A phenylalanine, the site's only aromatic residue, sits on a strand of the target, a DUF2922 domain-containing protein from a Bacillota bacterium. In this document, structures and binding effects are calculated, not observed.

Target sequence: MAQSLQMIFQNEEGRNVNISIADARVDLEPLDVETAMNDIVSGNLFITNGGEIIKPVRGQLVSRYVQTIVEF

Starting minibinder, 85 residues: MERIKVKKGAKKLAAALKLLYSDMTPLLMVRENGVNFLYVKRDGKIAVLVINENGTITLRDTDDTLEEVKEKGKKAEVLYVAIED

Predicted starting complex, target first:
């Protein structure tokens, strides 16, 4: 089961920007994500429709869970 | 939905992405039709990170050889080169 990393930032117009990694490594530590997100902001690496990315908001690991309740 | 584009500074982006993937050595970043492609070496193979305008980054396998990647660097809008002849 693959997990995705959602990195949420805020741009100059105050809107959230989601940069997501579909196949992030499974052994991510908080420092790895914090460092990457800070580098993205400080490096000024992206431009968006609402301007540059100005700060990180949060990083979230997202996984899908499926439970079969009934099968015939 | 915010559209994103990689600015100048692709070397720093490649370094940041390296923190989020295992066993990745950046080779070349090019931009084609609004999409950024970061070619990497992983586990002795060439792979590509596709950086979409919707903010999604996906890893794909490719059959490209190192020489074919170098040739892409001659024709495409090159954002970053780390490979040597």
């Amino acid at each position: 089961m693959a997990q995705s990393l959602q990195m949420i930032f805020q741009n100059e117009e105050g809107r959230n920007v989601n940069i997501s990694i579909a196949d992030a490594r499974v052994d991510l530590e908080p420092l790895d994500v914090e460092t990457a997100m800070n580098d993205i902001v400080s490096g000024n690496l992206f431009i968006t429709n609402g301007g540059e990315i100005i700060k990180p908001v949060r990083g979230q690991l997202v996984s899908r869970y499926v439970q079969t309740i009934v099968e015939f | 939905m915010e559209r994103i584009k990689v600015k100048k500074g692709a070397k720093k982006l490649a370094a940041a992405l390296k923190l989020l993937y295992s066993d990745m050595t950046p080779l070349l970043m090019v931009r084609e039709n609004g999409v950024n492609f970061l070619y990497v070496k992983r586990d002795g193979k060439i792979a590509v990170l596709v950086i979409n305008e919707n903010g999604t980054i996906t890893l794909r396998d490719t059959d490209d050889t190192l020489e074919e990647v170098k040739e892409k660097g001659k024709k495409a809008e090159v954002l970053y080169v780390a490979i040597e002849d």

That phenylalanine is the target's Phe46, and the binder's Ile4, Val6, Lys7 and Leu13 gather around it. Every substitution below is in the binder. Each variant is built on and compared with the current lead, initially the starting design, and only a superior variant is carried forward. Substitutions come in groups, so their individual effects can only be inferred.

Problem: What follows from serine in place of Arg3, tyrosine in place of Ser22, phenylalanine in place of Ile51 and tyrosine in place of Ile57?

Solution: Predicted affinity falls sharply. Tyr22 gains contacts with target Arg25 and Asp27, and Phe51 with target Phe46. However, loop position 3 loses its backbone hydrogen bond to target Asn49, and strand position 57 loses those to target Ser20 and Ala22. Backbone pairing may matter more than the added aromatic packing.

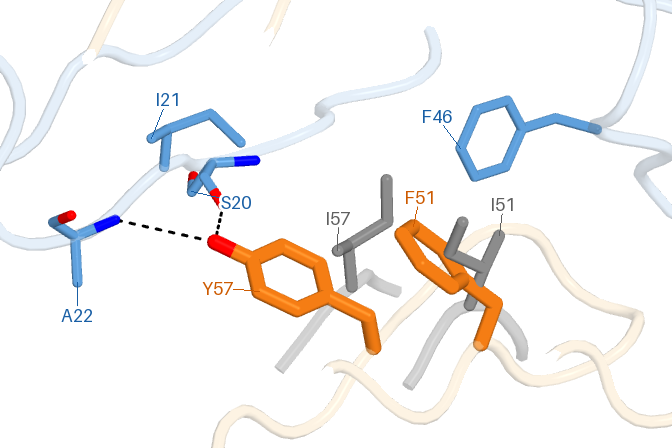
Tyr57 and Phe51 near target Ser20, Ile21, Ala22 and Phe46, with the old binder overlaid on the new pose, old side chains gray, new ones orange and target residues blue. In every panel, a dashed line is a polar contact in that particular model; the text follows the consensus of the predictions, so the two can differ.

Problem: How does the binder fare with glycine in place of Ala16, phenylalanine in place of Leu19 and arginine in place of Ile51?

Solution: It is far inferior by the score, with no reliable placement on the target. Ala16 and Leu19, on the first helix, had faced the target helix around Ala36. Glycine may loosen the binder's helix, and arginine puts charge at a hydrophobic strand position.

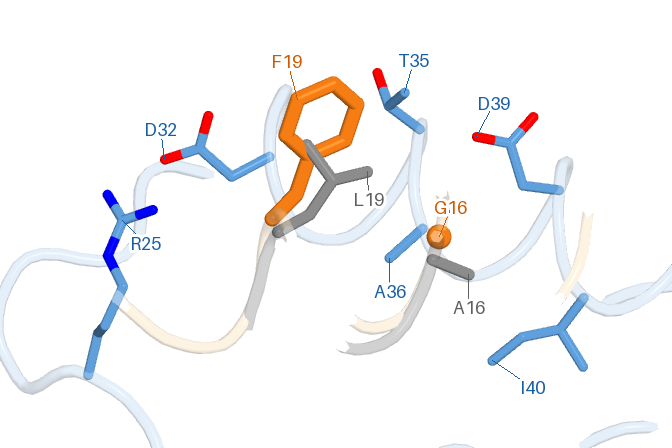
Phe19 and Gly16 with target Thr35, Ala36 and Asp39.

Problem: What about lysine in place of Arg3, leucine in place of Ile4 and histidine in place of Leu19?

Solution: Predicted affinity rises, and this becomes the current lead. Lys3 keeps the bond to target Asn49, and Leu4 still rests on target Ile19 and Phe46. His19 retains leucine's contacts and adds target Asp32, so a polar ring plausibly suits this acidic helix face.

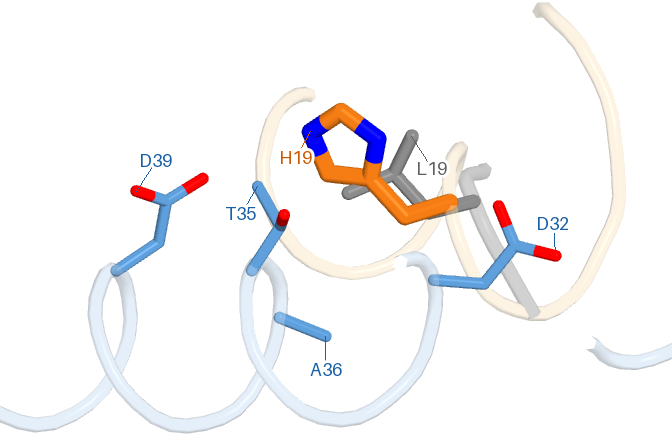
His19 with target Asp32, Thr35, Ala36 and Asp39.

Problem: What is the effect of tyrosine in place of Glu2, methionine in place of Lys12, leucine in place of Ile51 and valine in place of Thr56?

Solution: These are expected to reduce affinity. Tyr2 reaches target Asn18 but gives up glutamate's salt bridge to target Arg15 and hydrogen bond to target Asn11. Val56 lacks the hydroxyl that bonded to target Ser20, and Met12 only grazes target Leu45, where lysine had packed.

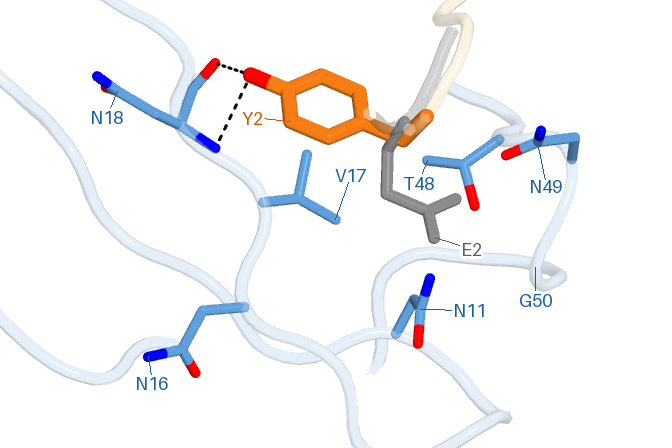
Tyr2 with target Asn11, Val17 and Asn18.

Problem: What happens with threonine in place of Met1, leucine in place of Ala16, arginine in place of Leu20 and glycine in place of Ile57?

Solution: Predicted affinity falls steeply, and the model cannot settle on a pose. Leu20 had nestled among target Leu5, Met7, Ile21, Val33 and Ala36, a greasy pocket probably hostile to charge. Glycine also removes the side chain that covered target Ile19 and Ile21.

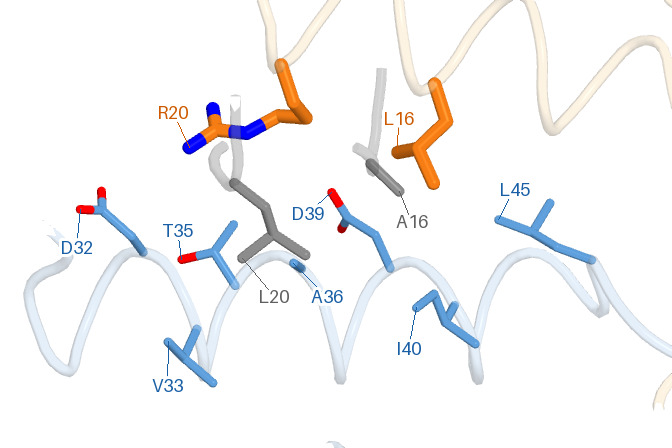
Arg20 and Leu16, laid onto the earlier pose, with target Val33, Ala36 and Ile40.

Problem: What comes of glycine in place of Val6, methionine in place of Leu13 and phenylalanine in place of Ala16?

Solution: The variant is much inferior by the score. Phe16 reaches target Ile40 and Leu45, but Gly6 loses target Phe46 and Met13 loses Leu45. The binder's first strand makes new backbone bonds while Glu2 loses its salt bridge, suggesting that the strand has slipped.

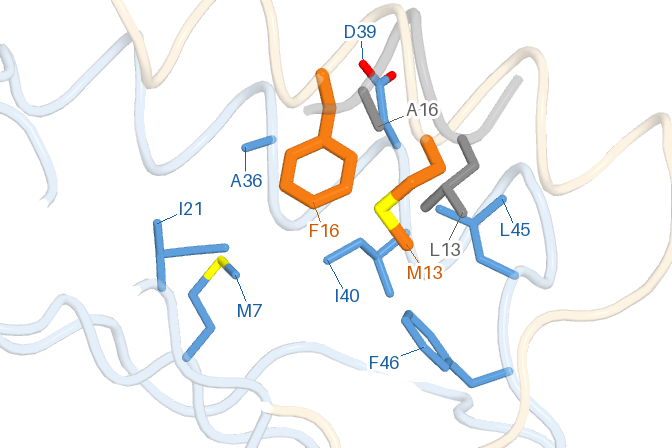
Phe16 and Met13 with target Ile40, Leu45 and Phe46.

Problem: How do histidine in place of Gly9, leucine in place of Met29 and isoleucine in place of Val30 perform?

Solution: They are expected to enhance affinity and are carried forward. His9, in a loop, lies against target Leu45, which glycine scarcely reached, and binder Lys5 gains packing on target Ile47. The substitutions at 29 and 30, on the second strand, make no lasting target contact; any contribution is presumably indirect.

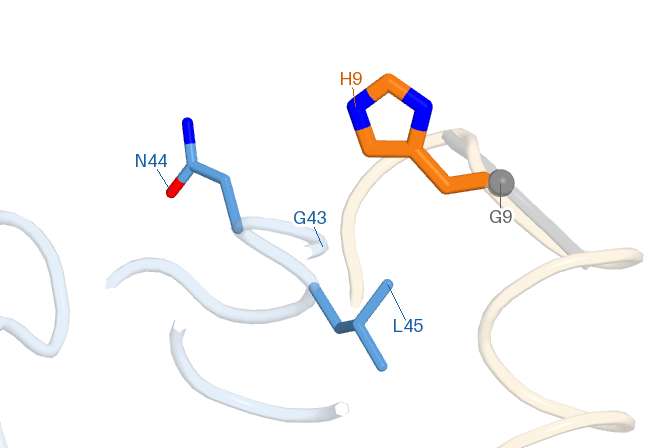
His9 with target Gly43, Asn44 and Leu45.

Problem: What results from alanine in place of Lys18, phenylalanine in place of Tyr21 and serine in place of Asn36?

Solution: Predicted affinity is about level, so the current lead stays. Binder positions 18 and 36 lie off the interface. Phe21, in a loop, packs on target Ile21 as tyrosine did, though a backbone bond to target Arg25 disappears.

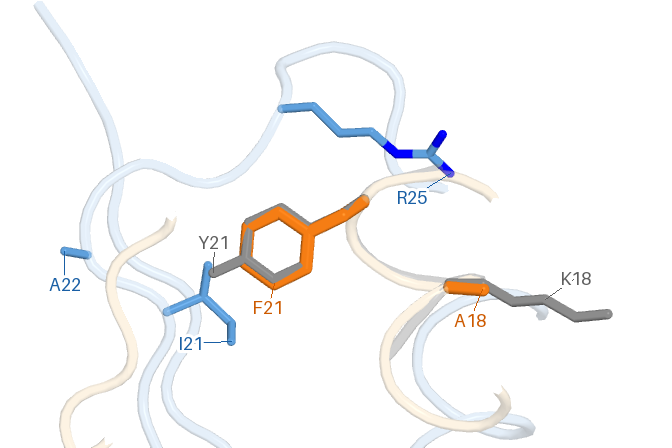
Phe21 and Ala18 with target Ile21, Ala22 and Arg25.

Problem: What about phenylalanine in place of Tyr21, threonine in place of Asn52 and lysine in place of Thr56?

Solution: The score is essentially unchanged, and nothing is adopted. Phe21 again holds target Ile21, and Thr52 stays clear of the target. Lys56 forfeits the hydrogen bond to target Ser20. Both that bond and the tyrosine hydroxyl appear dispensable.

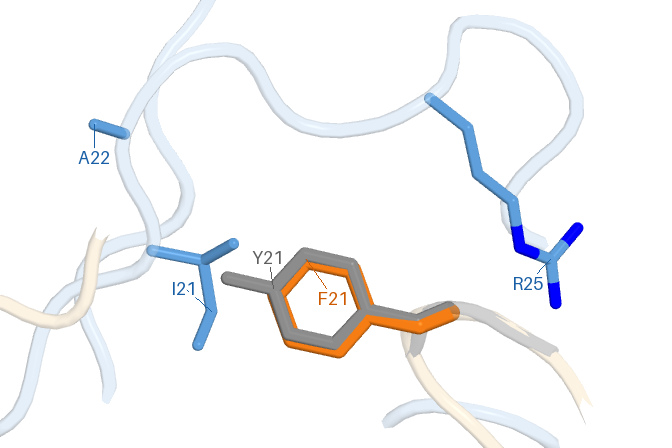
Phe21 with target Ile21, Ala22 and Arg25.

Problem: What follows from tryptophan in place of Lys5, leucine in place of Val6 and valine in place of Ala16?

Solution: A large fall in predicted affinity follows. All three touch more of the target: Trp5 adds Thr48 and Asn49, Leu6 adds Leu45, and Val16 presses on Ala36 and Ile40. Yet binder His19 leaves target Thr35 and Ala36, and His9 leaves Leu45. The extra bulk may wedge the helices apart.

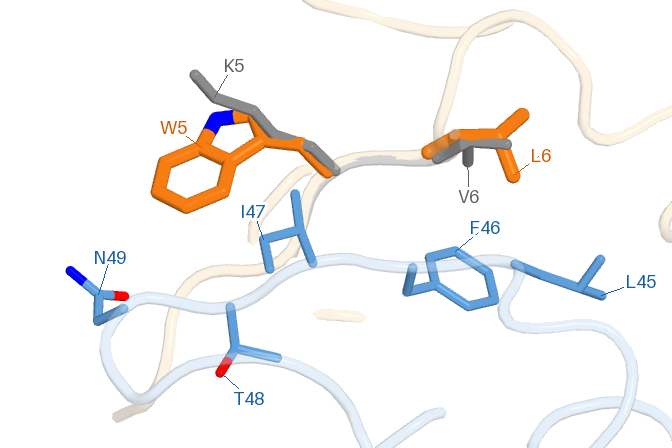
Trp5 and Leu6 with target Leu45 through Asn49.

Problem: How does the design respond to arginine in place of Glu2, alanine in place of Leu4 and isoleucine in place of Tyr21?

Solution: It is inferior by the score. Ile21 keeps its packing, but Arg2, now matching target Arg15 in charge, loses glutamate's contacts. Ala4 seems too short to reach target Ile19 and Phe46. The binder shifts, and its Lys5 unpairs from target Ile47.

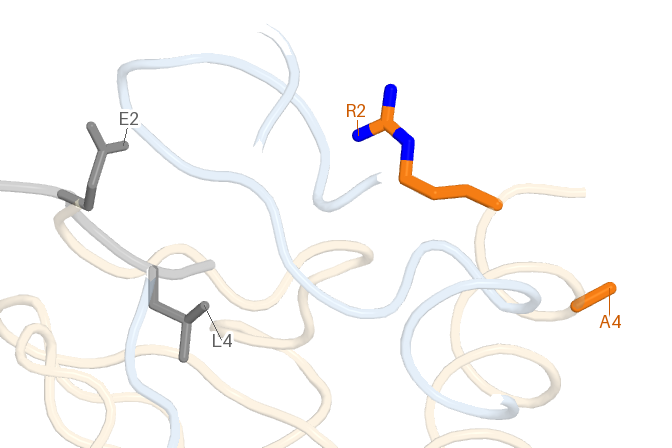
Arg2 and Ala4, with the old binder overlaid on the new pose and no target residue near enough to draw.

Problem: What is the effect of serine in place of Met1, serine in place of Asn36, arginine in place of Lys41 and threonine in place of Asn52?

Solution: Predicted affinity rises, giving a new current lead. The contacts do not explain it: none of these terminal or strand residues steadily touches the target, and binder Lys5 and His9 even lose some packing.

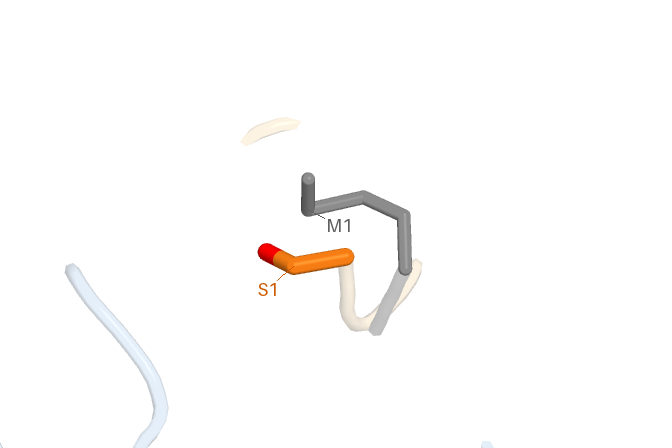
Ser1, with no target residue near enough to draw.

Problem: What happens with isoleucine in place of Lys7, isoleucine in place of Tyr21 and glutamate in place of Ile57?

Solution: These are expected to reduce affinity greatly, and no dependable complex emerges. Lys7, in a loop, had stretched along target Asn44 through Ile47 and formed a salt bridge with target Glu52, which isoleucine cannot do. Glu57 brings charge to a position that covered two target isoleucines.

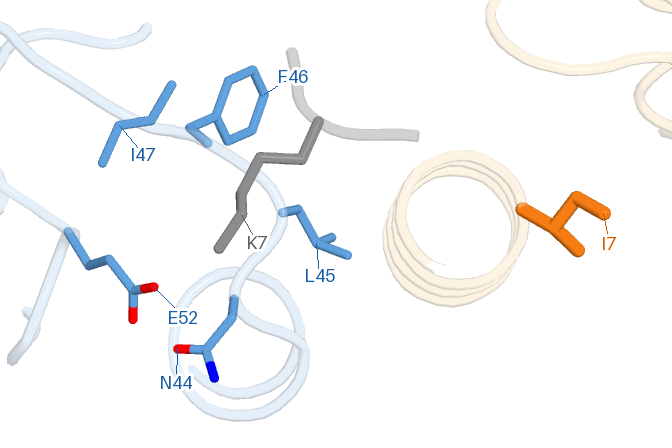
Ile7, laid onto the earlier pose, with target Asn44 through Ile47 and Glu52.

Problem: What comes of glutamine in place of Glu2, tyrosine in place of Lys7, arginine in place of Ala16 and tyrosine in place of His19?

Solution: The variant is far inferior by the score, and its placement is uncertain. The charges that paired with target Arg15 and Glu52 are both gone. Larger side chains may also crowd target Asp39, which Ala16 had touched and His19 had hydrogen-bonded.

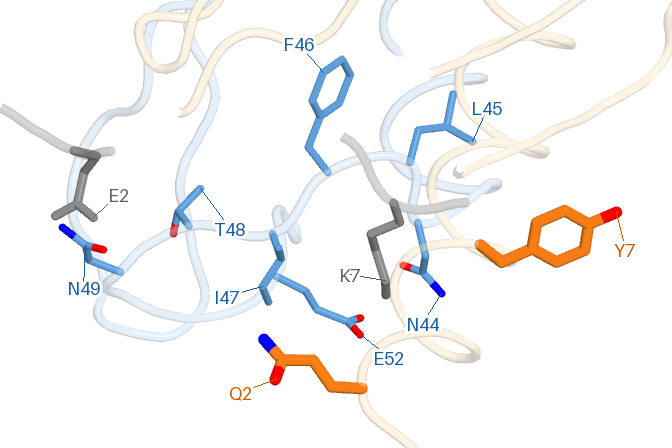
Gln2 and Tyr7, laid onto the earlier pose, with target Phe46, Asn49 and Glu52.

Problem: How do histidine in place of Lys3, tyrosine in place of Leu13 and valine in place of Ile51 perform?

Solution: Predicted affinity falls. His3 keeps the backbone bond to target Asn49 and adds packing there, while Val51, like isoleucine, only brushes target Phe46. Tyr13 retains Phe46 but loses target Leu45, so leucine may fit this helix position better.

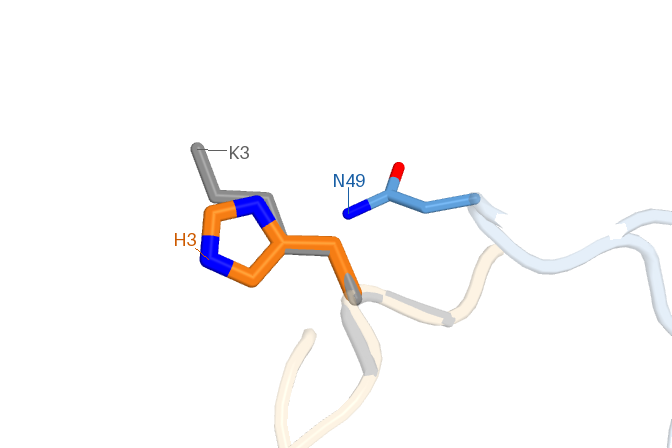
His3 with target Asn49.

Problem: What about leucine in place of Lys3, isoleucine in place of Val6 and valine in place of Ile51?

Solution: They are expected to reduce affinity, for reasons the contacts leave unclear. Leu3 keeps the bond to target Asn49 and adds packing, Ile6 meets target Phe46 as valine did, and Val51 remains at the fringe.

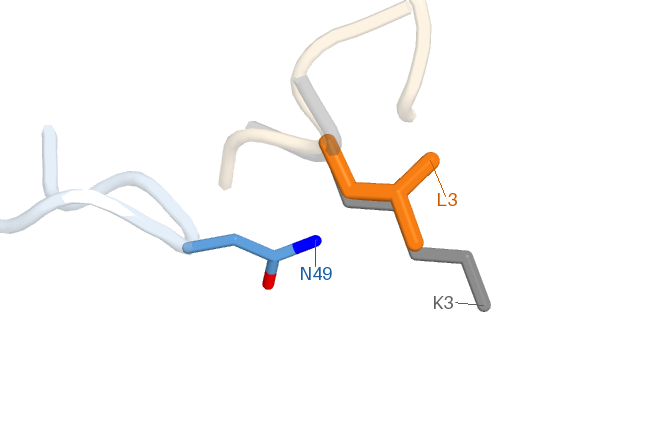
Leu3 with target Asn49.

The best design is the current lead, far superior to the start by the score and with a confidently modelled interface. It carries Ser1, Lys3, Leu4, His9, His19, Leu29, Ile30, Ser36, Arg41 and Thr52.

Final sequence: SEKLKVKKHAKKLAAALKHLYSDMTPLLLIRENGVSFLYVRRDGKIAVLVITENGTITLRDTDDTLEEVKEKGKKAEVLYVAIED

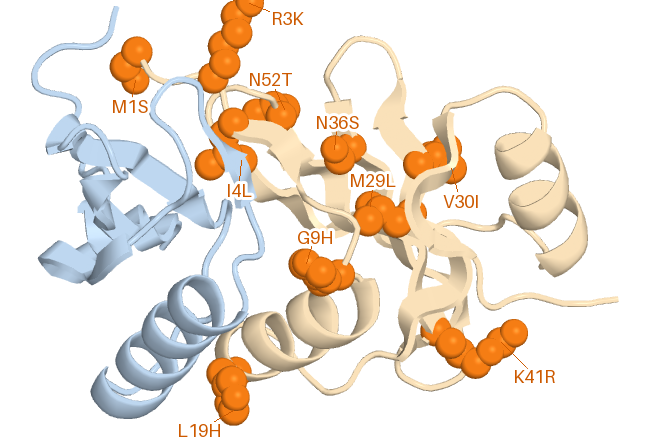
The final complex, with the target pale blue, the binder pale orange and side chains that differ from the start as orange spheres.

For this target, the predictions favor backbone pairing on two sides: binder positions 3, 5 and 7 with target Asn49, Ile47 and Leu45, and binder positions 55 and 57 with target Ser20 and Ala22. They favor aliphatic side chains, with binder Leu4, Val6 and Leu13 around target Phe46, Leu20 in the hydrophobic pocket, and Ile57 over target Ile19 and Ile21. Binder Glu2 and Lys7 supply complementary charges for target Arg15 and Glu52, His19 suits the acidic helix, and position 21 accepts tyrosine or phenylalanine.

The predictions discourage removing those salt bridges, putting charge at binder positions 20 or 57, and adding bulk merely to gain contacts. Every variant that replaced binder Val6, Ala16 or Ile51 is inferior by the score, though each carries other substitutions too.